Designing a nanobody against the UPF0434 protein MCOL_V222778

The target, from Mycobacteriales: MIDDALLSILVCPDDRGPLVLVGSEWLYNPRLRRAYRIEDGIPVLLIDEARDVGEEEHARIMAEGRPADPR

The starting nanobody: EVQLVESGGGLVQAGGSLRLSCAASGRTDDIYLTGWFRQAPGKERTFVARIRLKYGRTYYADSVKGRFTISRDNAKNTVYLQMNSLKPEDTAIYYCAAQLEGGGLLEYDYWGQGTQVTVSS

Modelled complex:
């Protein structure tokens, strides 16, 4: 499980910006609309493993998500 | 739109093996991953295994590690679950589900109708 301290230092492997935790299993980049899985508490921060996020899901995430602390 | 159809379920003795198939049709190029879930009578549906279709990366529930193997054949749009060393506790309806690129993150977008697996002691 990713705690807030770790979340605050994790960055997207593509644009190196902050990530938003979505549920317990996703780290989301709202700038590129790409999500990375968390498996057994380990973020899969690999560009080739990223999943695309559509505009509607993006809007839901931004309304409900818990963003990482800015770095 | 995606349709998923499971097959391969049946009755098997404890210690035996079965292979389930999940055939996908429709807009299959958009599938990011396919997962298997199972539901025993009176219980909640639980995760079994999933596979990231493009690169084949897999993930398993602890209860099936070492006994079950998920695999895919992208040319056939089919995902398999090889179930070895089956136990009575594996008795359930098995469902495959697909998560699409662009779909919801906290849910699977499409589900099959399920196939029954019964493991007798």
């Amino acid at each position: 499980m990713i705690d807030d301290a770790l979340l605050s230092i994790l960055v997207c492997p593509d644009d190196r910006g902050p990530l938003v935790l979505v549920g317990s299993e996703w780290l989301y980049n709202p700038r590129l609309r790409r999500a990375y899985r968390i498996e057994d508490g380990i973020p899969v921060l690999l560009i080739d493993e990223a999943r695309d996020v559509g505009e509607e899901e993006h809007a839901r995430i931004m309304a409900e998500g818990r963003p990482a602390d800015p770095r | 739109e995606v349709q998923l159809v499971e097959s391969g379920g049946g009755l098997v003795q404890a210690g035996g093996s079965l292979r389930l198939s999940c055939a996908a049709s429709g807009r299959t190029d958009d599938i990011y991953l396919t997962g298997w879930f199972r539901q025993a009578p009176g219980k909640e549906r639980t995760f079994v295994a999933r596979i990231r279709l493009k690169y084949g990366r897999t993930y398993y529930a602890d209860s099936v590690k070492g006994r079950f193997t998920i695999s895919r054949d992208n040319a056939k749009n089919t995902v398999y679950l090889q179930m070895n060393s089956l136990k009575p506790e594996d008795t359930a309806i098995y469902y495959c589900a697909a998560q699409l690129e662009g779909g919801g993150l906290l849910e699977y977008d499409y589900w099959g109708q399920g196939t029954q697996v019964t493991v007798s002691s």

The site spans strand and loop regions of the target, with some helix at its edges. It offers an acidic group (Glu39, Asp40, Asp48, Glu49), the basic Arg37 and Arg51, and a largely nonpolar patch (Val22, Trp26, Ala35, Val53). Residues are numbered sequentially along each chain, not by an antibody scheme.

Every structure and binding effect described here is a computed prediction, not a measurement. Each candidate makes one swap in the nanobody and is compared with the parent, the best design up to that point.

1. True or false: compared with the parent, Y32H in CDR1 changes binding very little. Result: False; predicted binding deteriorates sharply. The binder's Tyr32 hydrogen-bonds to the backbone of target Glu49 and rests against target Arg51. With histidine, no reliable complex emerges. The shorter side chain may be unable to do both jobs.

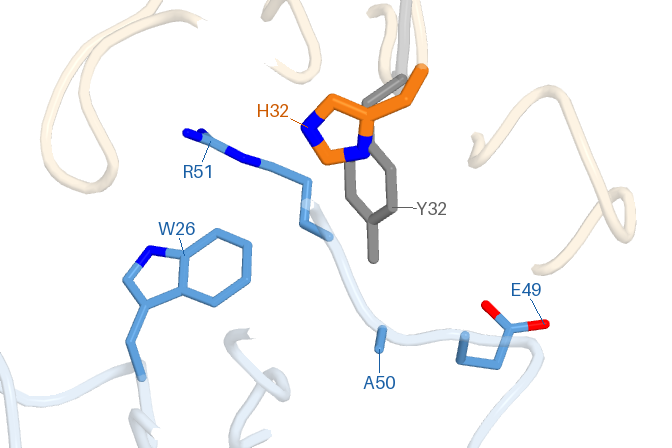
Y32H overlaid on the parent's pose near target Trp26, Glu49 and Arg51, with the old side chain gray, the new one orange and target residues blue. Throughout, dashed lines are the polar contacts of just the one model drawn; the text goes by what most predictions agree on, which may be fewer bonds.

2. Is there any binding benefit from Q99N in CDR3? Result: No predicted benefit, and no harm. Asparagine stays against target Arg51 but loses the glutamine's hydrogen bond to it, and the binder's Gly103 loses its backbone bond there too. In apparent compensation, Arg51 gains a backbone hydrogen bond from binder Leu100 and a salt bridge with binder Asp109. Gln99 stays.

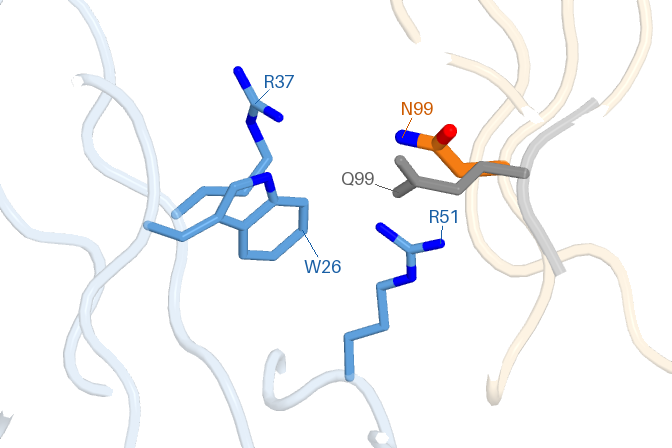
Q99N with target Trp26, Arg37 and Arg51.

3. What would you expect E101L in CDR3 to do to binding strength, if anything? Result: Probably weaken it greatly. The binder's Glu101 hydrogen-bonds to the backbone of target Asp52, although their negative charges sit close together. Leucine removes that repulsion, yet the complex can no longer be modelled with confidence. A side chain able to hydrogen-bond may be needed here.

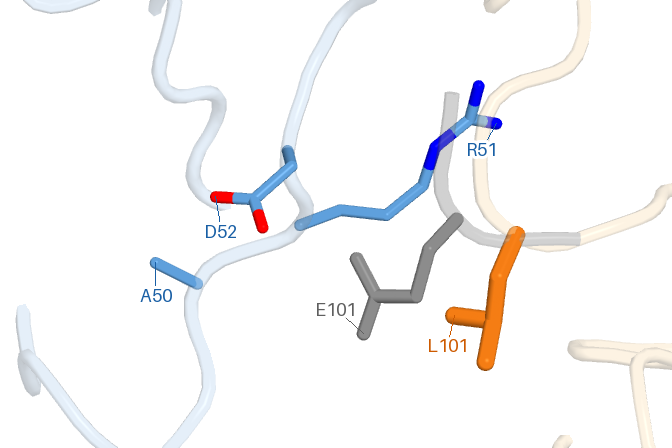
E101L with target Ala50, Arg51 and Asp52.

4. Does Y55R in CDR2 sacrifice binding strength? Result: No, predicted strength is preserved. The binder's Tyr55 lies against target Asp48. Arginine keeps that contact and adds a salt bridge, with no clear gain, perhaps because the pair pays for its attraction by giving up contact with water. The parent is unchanged.

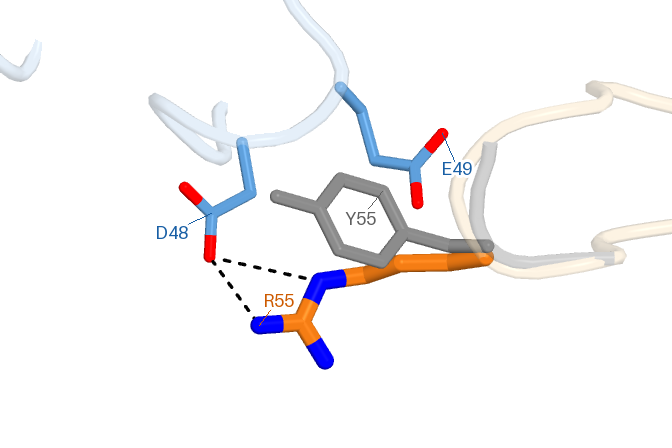
Y55R with target Asp48 and Glu49.

5. Is Y55M a neutral change as far as binding goes? Result: Yes, it is predicted to be neutral. Methionine keeps the tyrosine's contact with target Asp48 and also reaches Glu49, while binder Tyr32 picks up target Ala50. Aromatic, charged and flexible nonpolar side chains fare alike, suggesting a tolerant position. Tyr55 stays.

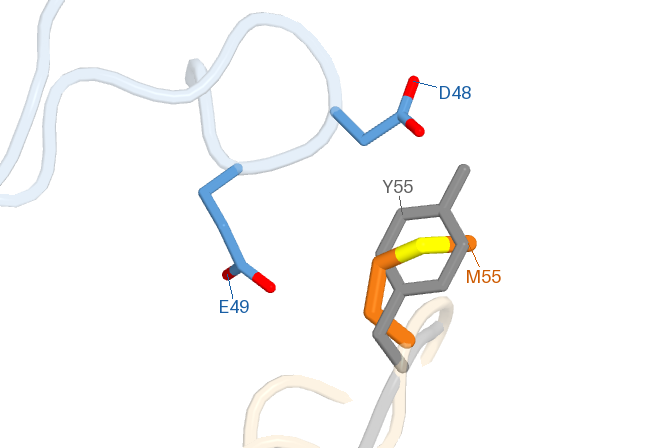
Y55M with target Asp48 and Glu49.

6. Which label fits R52K in CDR2: beneficial, detrimental or neutral? Result: Detrimental, by prediction. The binder's Arg52 forms a salt bridge with target Glu49 and a hydrogen bond to the backbone of Asp48. Lysine keeps the charge but yields no dependable model of the complex. Arginine's longer reach and broad guanidinium group probably help it serve both partners.

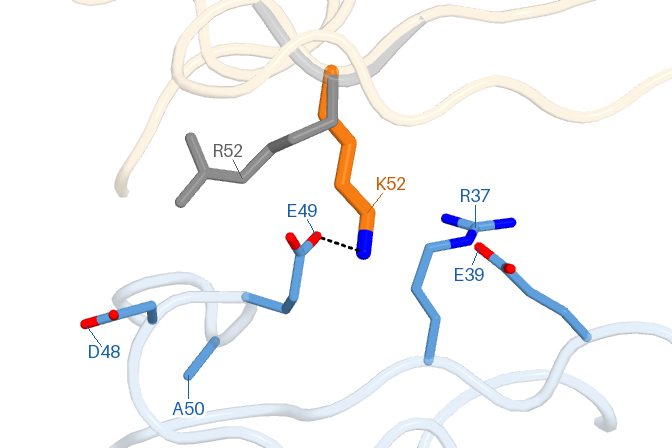
R52K with target Glu39, Asp48 and Glu49.

7. True or false: E101H makes very little difference to binding. Result: False; predicted binding improves. Histidine keeps the hydrogen bond to the backbone of target Asp52, sheds the glutamate's negative charge and settles against Arg51 and Asp52. Elsewhere, binder Tyr32 meets target Ala50, binder Gln99 bonds to target Arg37, and binder Leu100 replaces Gly103 as a backbone partner of Arg51. Since leucine fares badly here, the gain likely depends on removing the charge while keeping the hydrogen bond. This candidate becomes the parent.

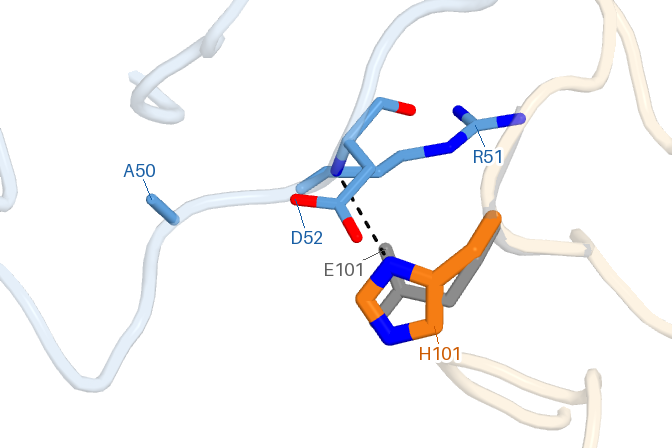
E101H with target Ala50, Arg51 and Asp52.

8. Does any binding benefit come from R50F in CDR2? Result: Yes, a predicted benefit. The binder's Arg50 forms a salt bridge with target Glu39 but presses against the like-charged Arg37. Phenylalanine gives up the bridge and lies against both residues, and an uncharged aromatic ring is plausibly a better neighbor for an arginine. The gain comes even though binder Gln99 loses its bond to Arg37 and binder Arg57 now sits near that positive charge. The parent now carries R50F/E101H.

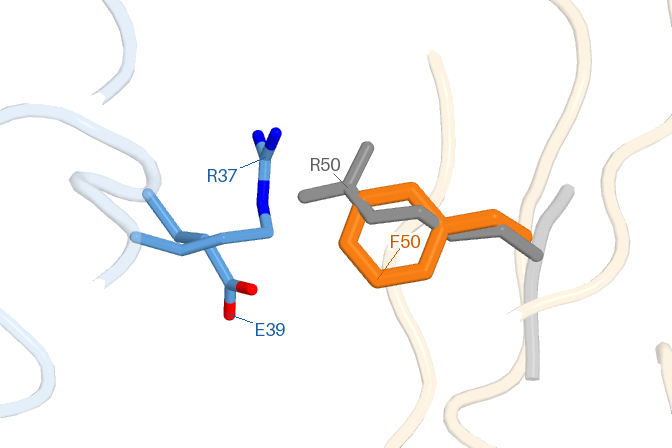
R50F with target Arg37 and Glu39.

9. What do you expect L105I in CDR3 to do to binding, if anything? Result: Probably weaken it severely. The binder's Leu105 nestles among target Val22, Trp26, Ala35, Arg51, Val53 and Ile61, while its backbone hydrogen-bonds to Trp26 and Glu57. Isoleucine leaves the binding arrangement uncertain. It is the same size but branches nearer the backbone, so shape appears to matter as well as hydrophobicity.

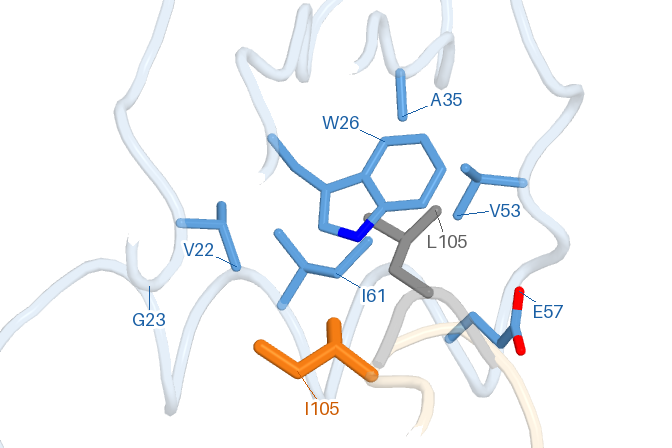
L105I with target Val22, Trp26, Ala35, Val53 and Ile61.

10. Does L106Y in CDR3 give up binding strength? Result: No, computed strength holds about level. The binder's Leu106 touches only target Val22. Tyrosine spreads over Val22, Gly23, Glu25 and Trp26 and hydrogen-bonds to the backbone of Val22, Ser24 and Glu25. Binder Lys54 also gains a salt bridge with target Asp48. However, binder Phe50 loses target Glu39 and binder Leu105 loses target Val53, which may offset the additions. Leu106 stays.

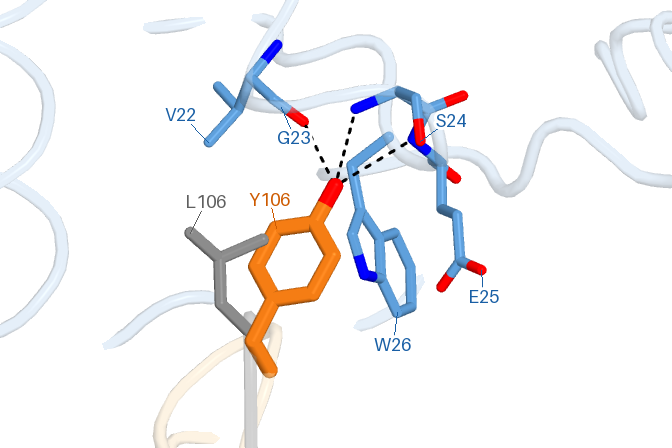
L106Y with target Val22 through Trp26.

11. Is Y32E neutral for binding? Result: No, it is predicted to be highly detrimental. In this parent, Tyr32 lies against target Trp26, Glu49, Ala50 and Arg51 and still bonds to the Glu49 backbone. Glutamate gives no credible complex. It could in principle pair with Arg51, but it lacks the ring and would bring negative charge toward Glu49.

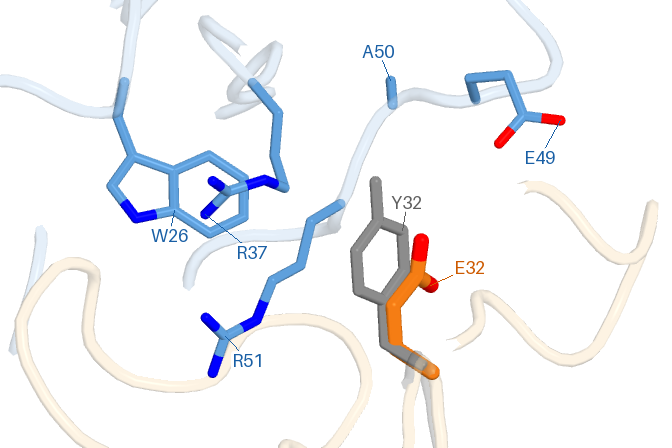
Y32E overlaid on the parent's pose, with target Trp26, Glu49, Ala50 and Arg51.

12. Which label fits R52K in the R50F/E101H parent: beneficial, detrimental or neutral? Result: Detrimental again in the prediction. This time the complex can be modelled, and lysine forms salt bridges with target Glu39 and Glu49. The arginine's hydrogen bond to the Asp48 backbone is gone, as is the packing of binder Tyr32 against Glu49. Positive charge alone seems insufficient, and Arg52 stays.

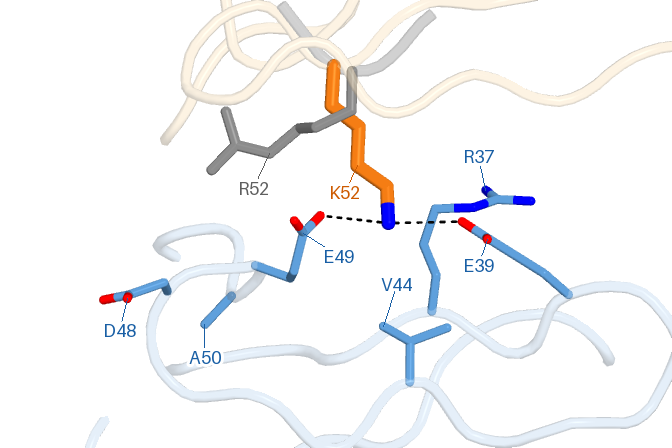
R52K with target Arg37, Glu39, Asp48 and Glu49.

13. True or false: in the R50F/E101H parent, Q99N changes binding very little. Result: False; modelled binding deteriorates greatly. Asparagine hydrogen-bonds to target Arg51, and binder Gly103 regains its backbone bond there. But Arg51 loses its packing with binder Gln99 and His101, along with its salt bridge to binder Asp109. That bridge was a gain in candidate 2, whereas this parent already has it to lose. A swap's effect can depend on the residues around it.

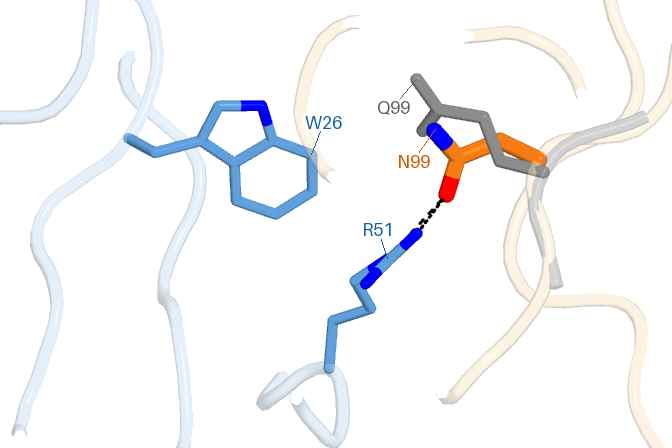
Q99N with target Trp26 and Arg51.

14. Is there any binding benefit from G102S in CDR3? Result: None; it is a large predicted liability. The binder's Gly102 makes a backbone-to-backbone hydrogen bond with target Asp52. With serine, no trustworthy arrangement is found. The loop may need a conformation that favors glycine, or there may be no room for a side chain.

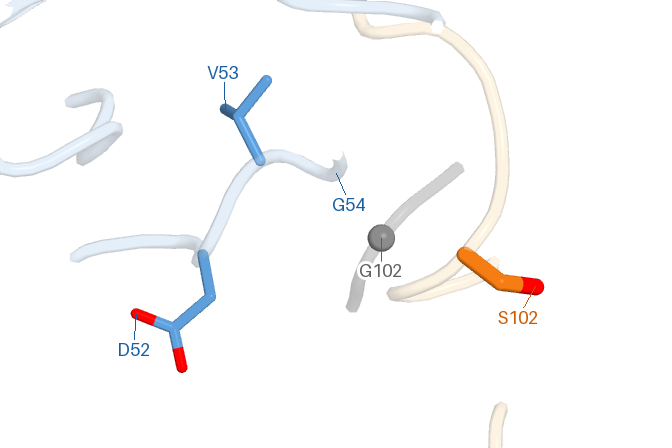
G102S with target Asp52, Val53 and Gly54.

15. What would you expect of G104A in CDR3? Result: It probably strengthens binding. Alanine retains the glycine's backbone hydrogen bond to target Arg51, and binder Leu106 gains contact with target Gly23. The methyl group has no new contact of its own to explain the gain, though it may steady the loop. The parent becomes R50F/E101H/G104A.

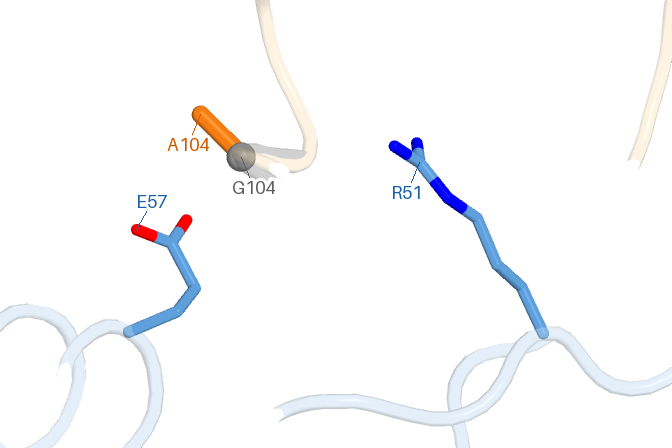
G104A with target Arg51 and Glu57.

16. Does Y32R sacrifice binding strength? Result: Yes, a great deal of predicted strength is lost. Arginine gives no convincing complex in place of the tyrosine's contacts with target Trp26 and Glu49 through Arg51. Its charge might suit Glu49 but would oppose Arg51. With histidine and glutamate also faring badly, the likeliest shared explanation is the loss of tyrosine's large ring and well-placed hydroxyl.

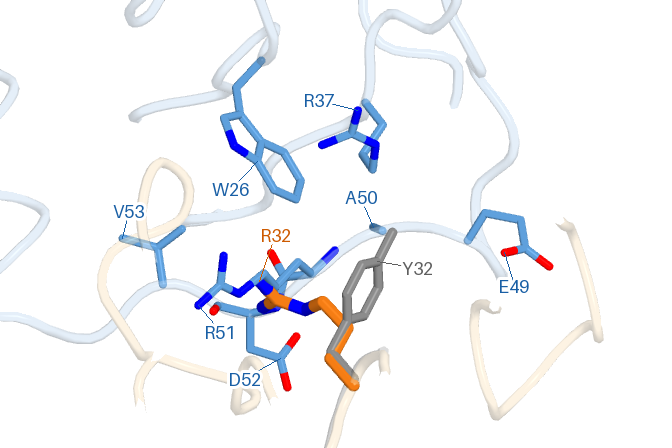
Y32R overlaid on the parent's pose, with target Trp26, Glu49, Ala50 and Arg51.

17. Is A104S a neutral change for binding? Result: No, it is predicted to be detrimental. Serine keeps the backbone hydrogen bond to target Arg51, but binder Leu106 loses the contact with target Gly23 that came with alanine. The hydroxyl finds no new partner on the target, and a small nonpolar group may position the loop better. Ala104 stays.

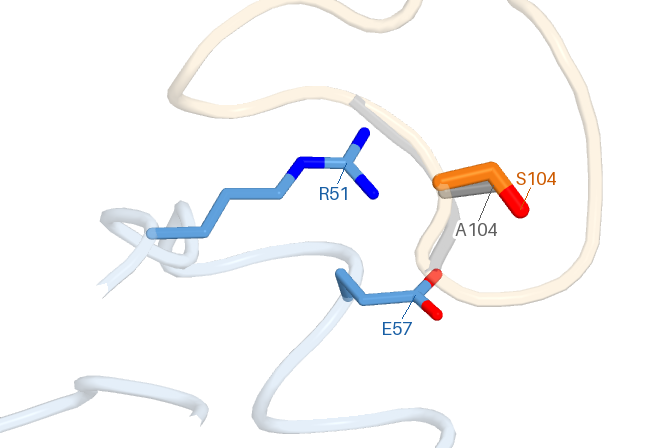
A104S with target Arg51 and Glu57.

The best design overall is candidate 15, carrying R50F/E101H/G104A. It is predicted to bind far better than the start, with a confidently modelled interface.

Its sequence: EVQLVESGGGLVQAGGSLRLSCAASGRTDDIYLTGWFRQAPGKERTFVAFIRLKYGRTYYADSVKGRFTISRDNAKNTVYLQMNSLKPEDTAIYYCAAQLHGGALLEYDYWGQGTQVTVSS

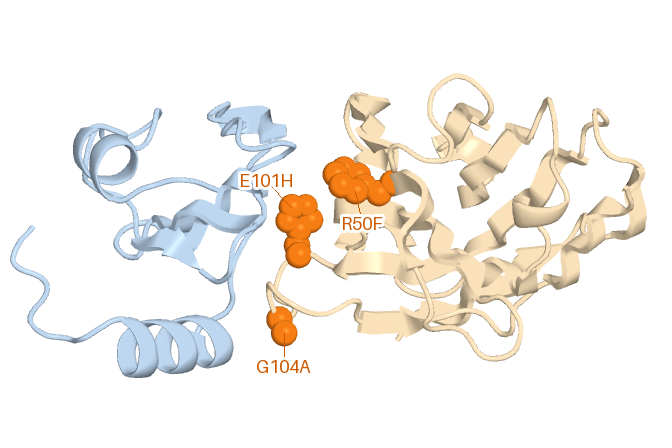
The whole final complex, with the target pale blue, the binder pale orange and the side chains that differ from the start shown as orange spheres.

What does this target want from a binder? The predictions favor a CDR3 that wraps around target Arg51 and Asp52. That means glutamine at binder position 99, an uncharged hydrogen-bonding residue such as histidine at 101, glycine at 102 and alanine at 104, with Asp109 supplying a salt bridge to Arg51. Leucine at 105 fits the target's nonpolar patch, and tyrosine at 32 lies along target Glu49 through Arg51.

In CDR2, they favor an uncharged aromatic at 50 beside target Arg37, and arginine at 52 to engage target Asp48 and Glu49. Binder Lys54, Arg57 and Tyr59 also meet the acidic group, though they are untested. Positions 55 and 106 tolerate the swaps tried, but added contacts there bring no clear predicted gain.

The predictions argue against like charges at binder positions 50 and 101, leucine at 101, serine at 102 or 104, and histidine or charged residues at 32. Even swaps that look conservative (R52K, L105I and, in the improved parent, Q99N) carry a predicted cost.